How does a small protein grip a surface where exposed strand backbone, which needs hydrogen-bond partners, runs between greasy side chains and scattered charges? That is the problem posed by this site on a bacterial aspartyl/asparaginyl/proline hydroxylase domain-containing protein.

The target: MSFLSAFAEEQGGELSRAKLVSLPPGHRVYPHIDRGEYYALRNRYHLVLQAGAGSWLKTADETVHMQEGELWWFDNKSIHEAFNGTDTDRIHFIFDLKPGATND

The starting binder, 77 residues long and our first baseline: MIIDLAYFELIDDKSRVSWPLVKLPDGTYFVRIVPRNLSVPPGVGYLLEAIATEVPPEPYSDERVFELEFIRVRRLR

Folding the sequences together gives this model.
């Protein structure tokens, strides 16, 4: 186990995939559901590294501006979409945690 | 649903992470991620260092996507 296990353990899970994503100005993540067993078993978190005021996430229940420095969870098993209405890239660090068996 | 920051401990309060990729000779990228939370004191935090490999985005996404393989997570100061 690497040092990454300490980060995941602090969050109550086992670290799975991690990625960096950049959404260019005027571009979208179109409406979708994260389907499949991989996602069903995992919680997805977004750390907002860069986001201008005109960028937003829309879920089934709300539309929010995720601000730089915030760590977010949302239900990615329900429909969601995003838009970058700004003139700078939207950059998120995304990581997935598989919950441990601690609650069962 | 909004969560409060899970409290990445940050080591400095400089500007946000600039575009963090350093291209390596084998075509992959080195990335250093210093999560920034303006509500935490300077001088406390973690450094996340990773190799990033650009992959195609999902069909529903216009994003550029870089899969990360973490090399190091270390406490800074």
């Amino acid at each position: 186990m690497s040092f990454l296990s300490a980060f995941a353990e602090e969050q109550g899970g086992e670290l799975s995939r991690a990625k960096l994503v950049s959404l260019p100005p005027g571009h979208r993540v179109y409406p979708h559901i994260d389907r499949g067993e991989y996602y069903a078993l995992r919680n997805r978190y977004h750390l907002v590294l860069q986001a201008g005021a005109g960028s937003w996430l829309k879920t089934a229940d709300e539309t929010v501006h995720m601000q730089e420095g915030e760590l977010w969870w949302f239900d990615n098993k329900s429909i969601h979409e995003a838009f970058n209405g700004t003139d700078t890239d939207r950059i998120h660090f995304i990581f997935d945690l598989k919950p441990g068996a601690t609650n069962d | 649903m909004i969560i409060d920051l899970a409290y990445f401990e940050l080591i400095d309060d400089k500007s946000r992470v600039s575009w963090p990729l350093v291209k390596l000779p084998d075509g992959t990228y080195f990335v250093r991620i210093v999560p920034r939370n303006l509500s935490v004191p300077p001088g406390v935090g973690y450094l996340l260092e990773a190799i990033a490999t650009e992959v195609p985005p999902e069909p529903y996404s216009d994003e550029r996507v870089f899969e990360l393989e973490f090399i190091r997570v270390r406490r800074l100061r």

Every structure and binding effect here is a computational prediction, not a measurement. Mutations are always in the binder, and the target's residues are marked as such.

## Positions 16 and 63

Does predicted binding rise after R16->N and E63->I? No, it falls sharply, and no reliable pose emerges. In the baseline, R16 forms a salt bridge with target E68. E63 lies against target V21, S22, L23 and V29 while pairing with target R90. Neutral side chains cannot make either salt bridge, a plausible cause, though we cannot divide the blame.

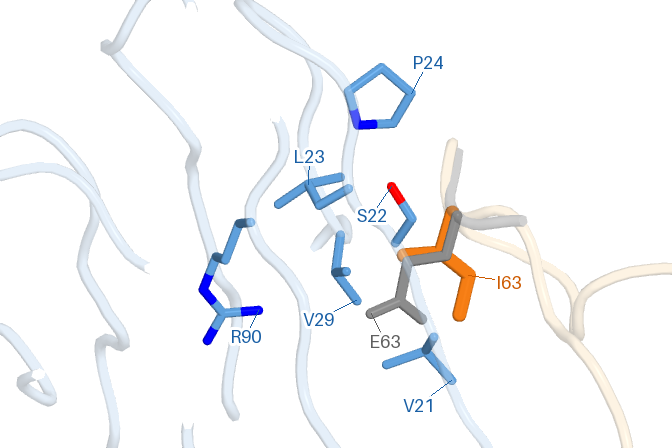
E63->I near target V21, S22, L23, P24, V29 and R90, with the old side chain gray, the new one orange and target residues blue. In every panel, a dashed line is a polar contact in that particular model; some don't hold up in repeat predictions, and the text doesn't count them.

## Positions 62 and 67

Would D62->E with E67->D make the modelled binding worse or better? Neither, to any clear degree. The longer acid at loop position 62 keeps its hydrogen bonds to target H27 and the backbone of target R28, and adds one to target Y30. Position 67 only grazes target A18 and K19 either way. The extra hydrogen bond brings no evident gain, and the baseline stands.

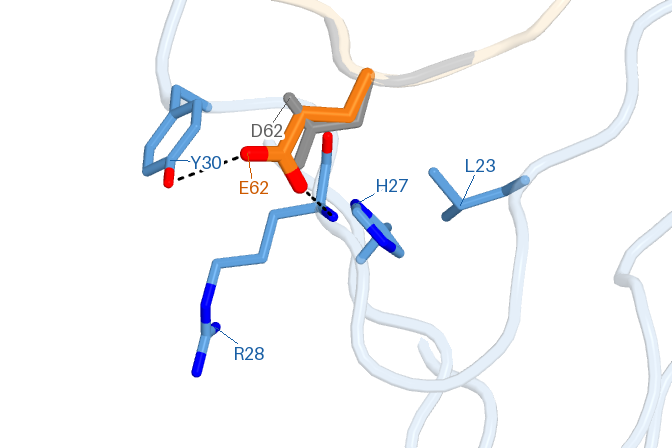
D62->E beside target L23, H27, R28 and Y30.

## Positions 60 and 63

Should Y60->S with E63->I be avoided? Yes, predicted binding drops steeply, leaving no trustworthy pose. Y60 normally rests on target V29 and H32, and serine has no ring to cover them. Isoleucine again removes the charge facing target R90. Two failures now share E63->I, which makes it a suspect without isolating it.

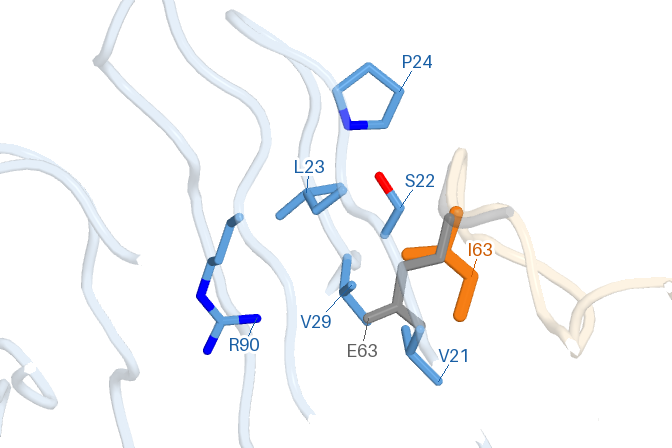
E63->I among target V21, S22, L23, P24, V29 and R90.

## Positions 20 and 42

What would you expect from P20->R and P42->E? Expect stronger binding, according to the prediction, so both mutations enter the baseline. Neither position holds a steady contact with the target, before or after. Instead the pose shifts: binder Y7 settles against target T59, A60 and E62, while binder W19 leaves target L20. Proline restricts the backbone and lacks an amide hydrogen, so replacing it in the second strand and in a loop may let the binder sit differently. The contacts do not tell us which replacement matters.

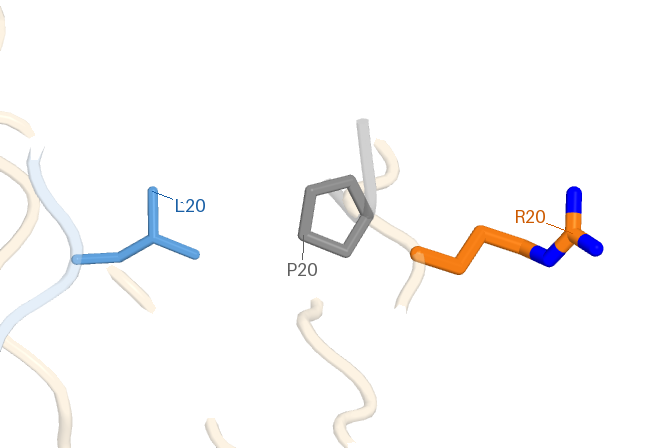
P20->R, shown with target L20.

## Positions 33 and 63

Suppose we need a binder at least as good as this baseline: does I33->K with E63->D clear that bar? No, it is predicted to fall far short. I33, in the third strand, sits on target L49 and F93, whereas lysine merely brushes target Q50. D63 still pairs with target R90 but no longer lies against target S22 and V29. The pose moves, and binder Y7 loses its new contacts. A charge is probably ill suited to that greasy patch, and the shorter acid may cost something too.

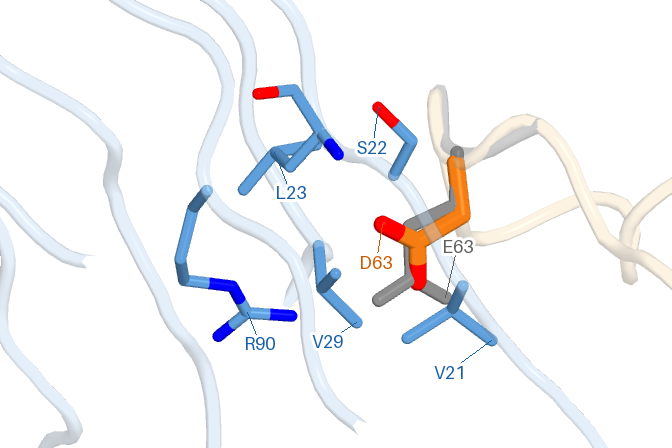
E63->D with target V21, S22, L23, V29 and R90.

## Positions 9 and 61

Does computed binding rise after E9->Q and S61->T? Yes, it rises, and both are carried forward. Their own partners are unchanged: position 9 pairs backbones with target W73 and leans on it, and position 61 touches target V29. Elsewhere, binder L5 gains target E62 and W72, and A6 gains a backbone hydrogen bond to target E62, although binder Y60 leaves target V29. Removing a negative charge may help near this acidic part of the target, or threonine may steady its loop; either is inference.

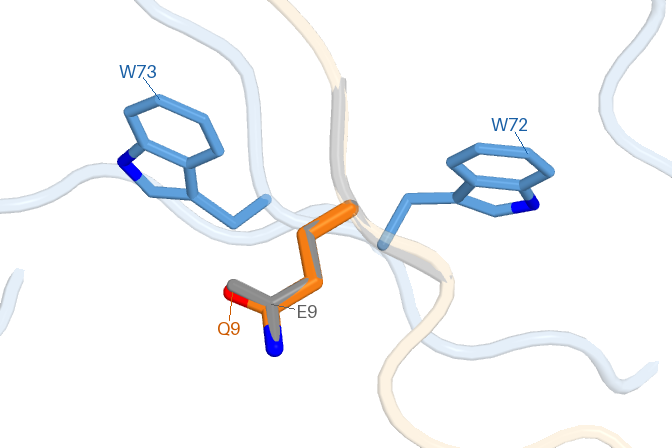
E9->Q beside target W72 and W73.

## Positions 10 and 48

Hypothetically, would L10->Q with L48->F weaken or strengthen binding? Neither: the prediction is about level, and we keep the baseline. L10 lies on target E70 and W72; glutamine stays on the tryptophan and hydrogen-bonds to the glutamate. In the fourth strand, phenylalanine at 48 trades target F3 and F93 for target L4. Both positions seem to allow some variation, unless a gain is masking a loss.

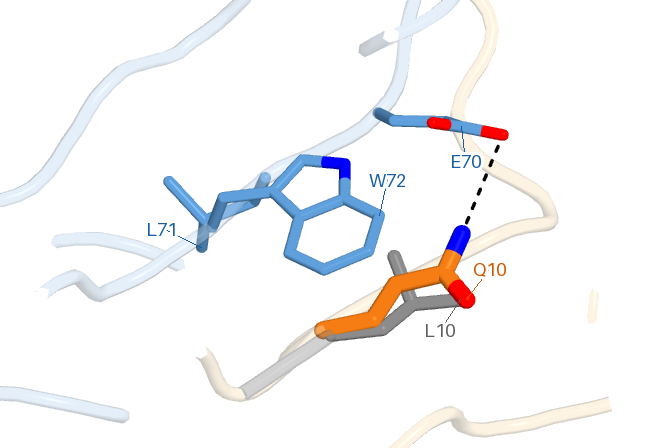
L10->Q near target E70, L71 and W72.

## Positions 12 and 17

Is D12->W with V17->F a pairing to avoid? Yes, modelled binding drops. W12 keeps the backbone hydrogen bond to target L71 and adds packing against target L47 and L71. F17 meets target L49 and G69, just as valine does. But binder I11 loses touch with target W73. The larger rings may disturb the fit of the neighbouring strand residues, so more contact at one spot need not help the whole.

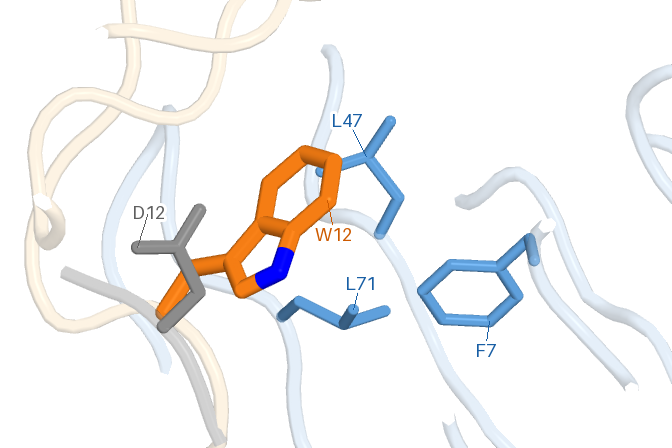
D12->W with target F7, L47 and L71.

## Positions 48 and 64

What should we expect of L48->Y and R64->F? Much weaker binding, by prediction. Y48 keeps target F3 and exchanges target F93 for L4. F64 retains the backbone bond to target S22 and adds contact with target P24. Farther off, binder L5 and A6 let go of target E62. Since phenylalanine at 48 appears tolerable, suspicion falls on the tyrosine hydroxyl in greasy surroundings or on the loss of arginine, but the local contacts do not settle it.

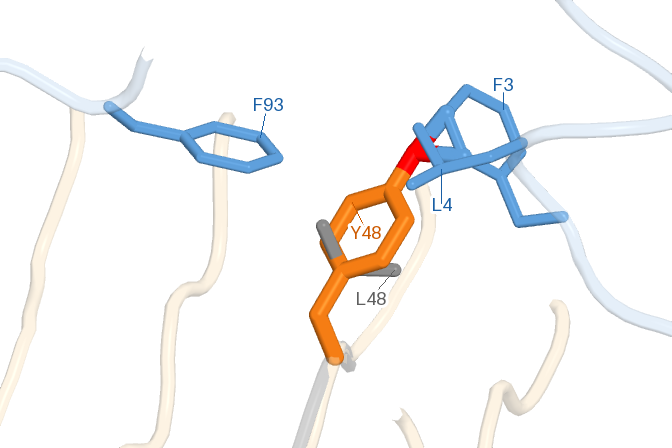
L48->Y beside target F3, L4 and F93.

## Positions 11 and 66

Can a mutant with I11->M and F66->E at least match the baseline? No, the prediction puts it far below, without a dependable pose. Both original residues pair backbones with the target and pack against it. I11 bonds to target L71 and fits among target Y45, L71, W72 and W73, while F66 bonds to and covers target L20. Methionine gives up a branched shape that favors strands, and glutamate offers a charge to a leucine. Either could be costly.

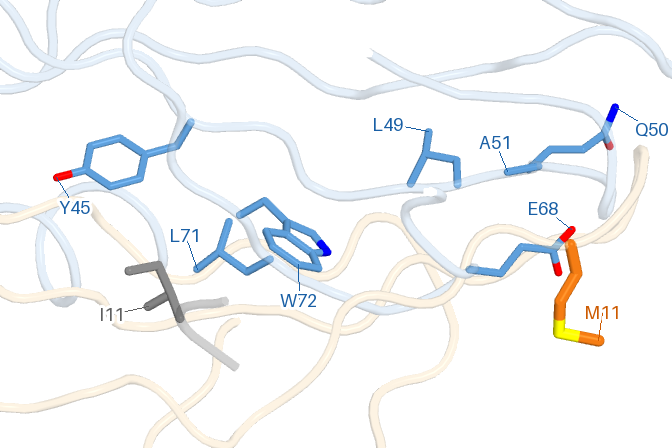
I11->M, laid onto the earlier design's pose, with target Y45, L49, Q50, A51, E68, L71 and W72.

## Positions 11 and 48

Do I11->S and L48->M raise predicted binding? No, it falls a long way. M48 keeps leucine's partners, target F3 and F93, but S11 has no lasting contact, not even the backbone bond to target L71. The pose shifts, and binder L5, A6 and Y7 all lose contacts. Serine is the likelier cause, being too small and polar to fill the space among the target's aromatic rings.

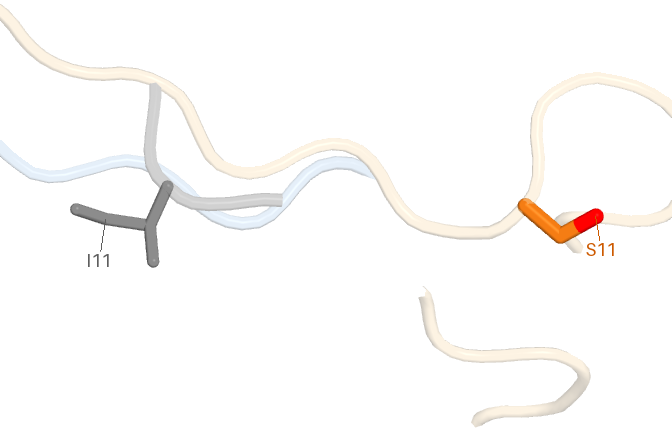
I11->S, with the old binder laid onto the new pose and no target residue close enough to draw.

## Positions 62 and 63

Would D62->E together with E63->D be better or worse? Far worse in the prediction, which finds no convincing pose. The charge is unchanged, so think about reach. In the baseline, D62 engages target H27, R28 and Y30, and E63 stretches past target V21 and V29 to R90. D62->E was tolerated in an earlier baseline, which points toward E63->D. Position 63 seems to need glutamate's length as well as its charge.

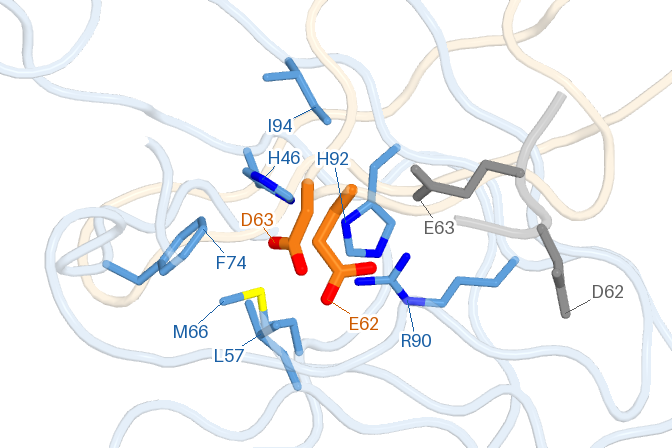
D62->E and E63->D, laid onto the earlier design's pose, with target H46, L57, M66, F74, R90, H92 and I94.

## Positions 8 and 33

Should we steer clear of F8->Y with I33->A? Yes, computed binding drops heavily. By now F8 nestles in a largely hydrophobic pocket that includes target L57, V64, M66, W72 and F74, and I33 covers target L49 and F93. In the mutant the pose changes, and neither replacement keeps a stable contact. The pocket may not accommodate a hydroxyl, and alanine is probably too short for its patch.

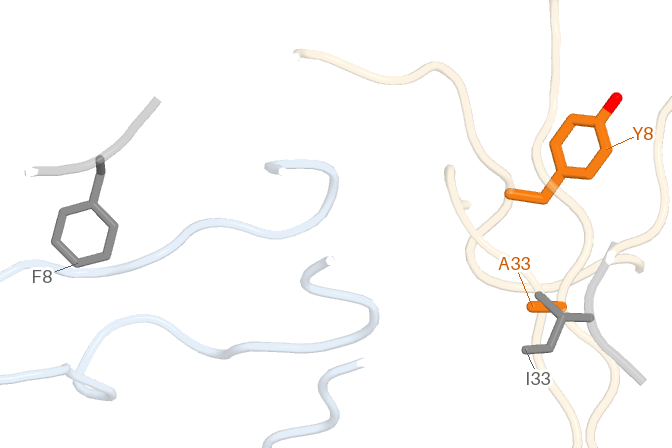
F8->Y and I33->A, with the old binder laid onto the new pose and no target residue near enough to draw.

## Positions 6 and 64

What do you expect if we make A6->V and R64->T? Expect far weaker predicted binding, with no credible pose. A6 bonds to target E62 and R64 to target S22, both through the binder's backbone, so these contacts do not explain the result. Branched side chains might alter the local backbone shape. Both mutants lacking R64 fare badly, though each carries another mutation.

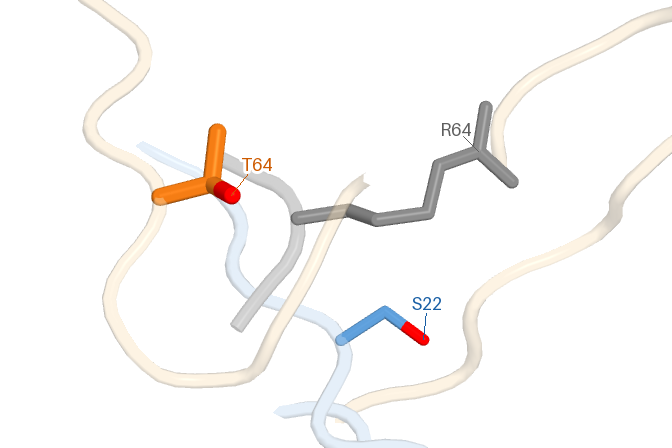
R64->T next to target S22.

## Positions 5 and 8

Does L5->K with F8->V hold level with the baseline? No, it is predicted to fall short. K5 gives up packing on target E62 and W72 for a salt bridge with target D75. V8 still touches target V64, W72 and F74 but no longer reaches target L57, K58, T59 or M66. Binder A6 also loses its bond to target E62. The new charge pair apparently cannot make up for the lost packing.

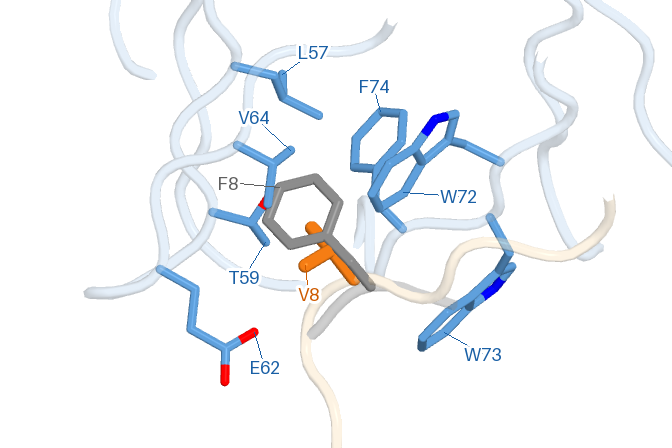
F8->V among target L57, T59, E62, V64, W72, W73 and F74.

## Positions 7 and 35

Does modelled binding improve after Y7->F and P35->A? No, it falls. F7 keeps tyrosine's contacts with target T59, A60, E62, D75 and S78. A35, however, loses proline's contact with target F3 and only skims target L47. That makes position 35 the more visible cause, though a role for the tyrosine hydroxyl cannot be excluded.

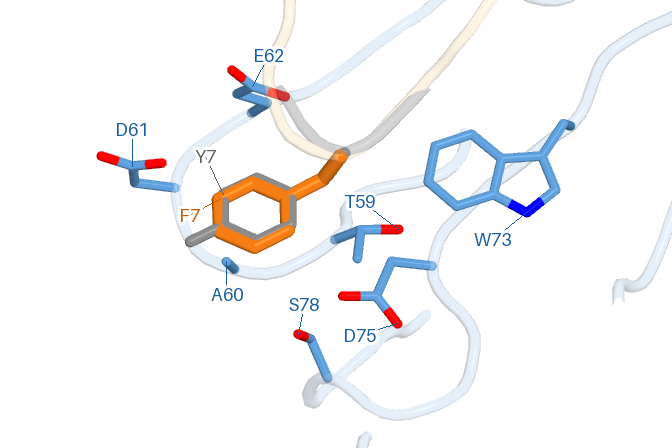
Y7->F with target T59, A60, D61, E62, W73, D75 and S78.

## Positions 7 and 9

Would Y7->Q with Q9->M help or hurt? The prediction says it hurts. M9 holds target W73 as glutamine does. Q7 makes hydrogen bonds to target T59 and the backbone of target D61, but loses the ring's contact with target A60, E62 and S78. Binder L5 and A6 lose their grip too. The broad ring probably helps seat this loop in a way those new bonds do not.

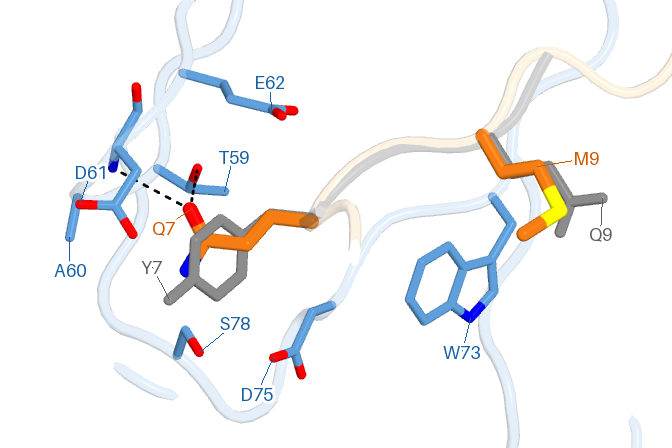
Y7->Q and Q9->M near target T59, A60, D61, E62, W73, D75 and S78.

## What this target asks for

The best design carries E9->Q, P20->R, P42->E and S61->T. It is predicted to bind far better than the start, with a confidently modelled interface.

Its sequence: MIIDLAYFQLIDDKSRVSWRLVKLPDGTYFVRIVPRNLSVPEGVGYLLEAIATEVPPEPYTDERVFELEFIRVRRLR

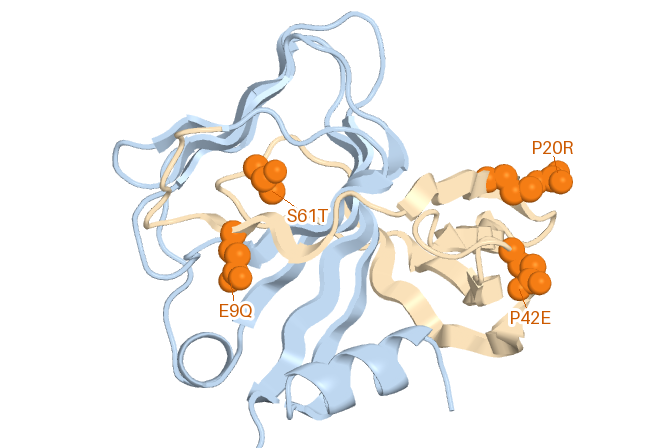
The whole final complex, with the target pale blue, the binder pale orange and side chains that differ from the start as orange spheres.

The predictions favor a binder that pairs backbones along both sides of the site: its first strand with target L71 and W73, and its fifth with target A18, L20 and S22. They favor hydrophobic side chains fitted to the surface, with phenylalanine at binder position 8, isoleucine at 11 and 33, and F66 over target L20. Binder L5, Y7 and P35 also look worth keeping. In the loop before the fifth strand, they favor Y60 against target H32, either acid at 62, and a full-length glutamate at 63 facing target R90, followed by R64.

They disfavor shrinking the hydrophobic anchors, putting charges or hydroxyls against greasy patches, and adding bulk at binder positions 12 and 17 together. Because every mutation comes with a partner, these preferences for single residues remain inferences. The predicted gains come from replacing two prolines outside the interface and from modest changes at its contacts, with the anchors left intact.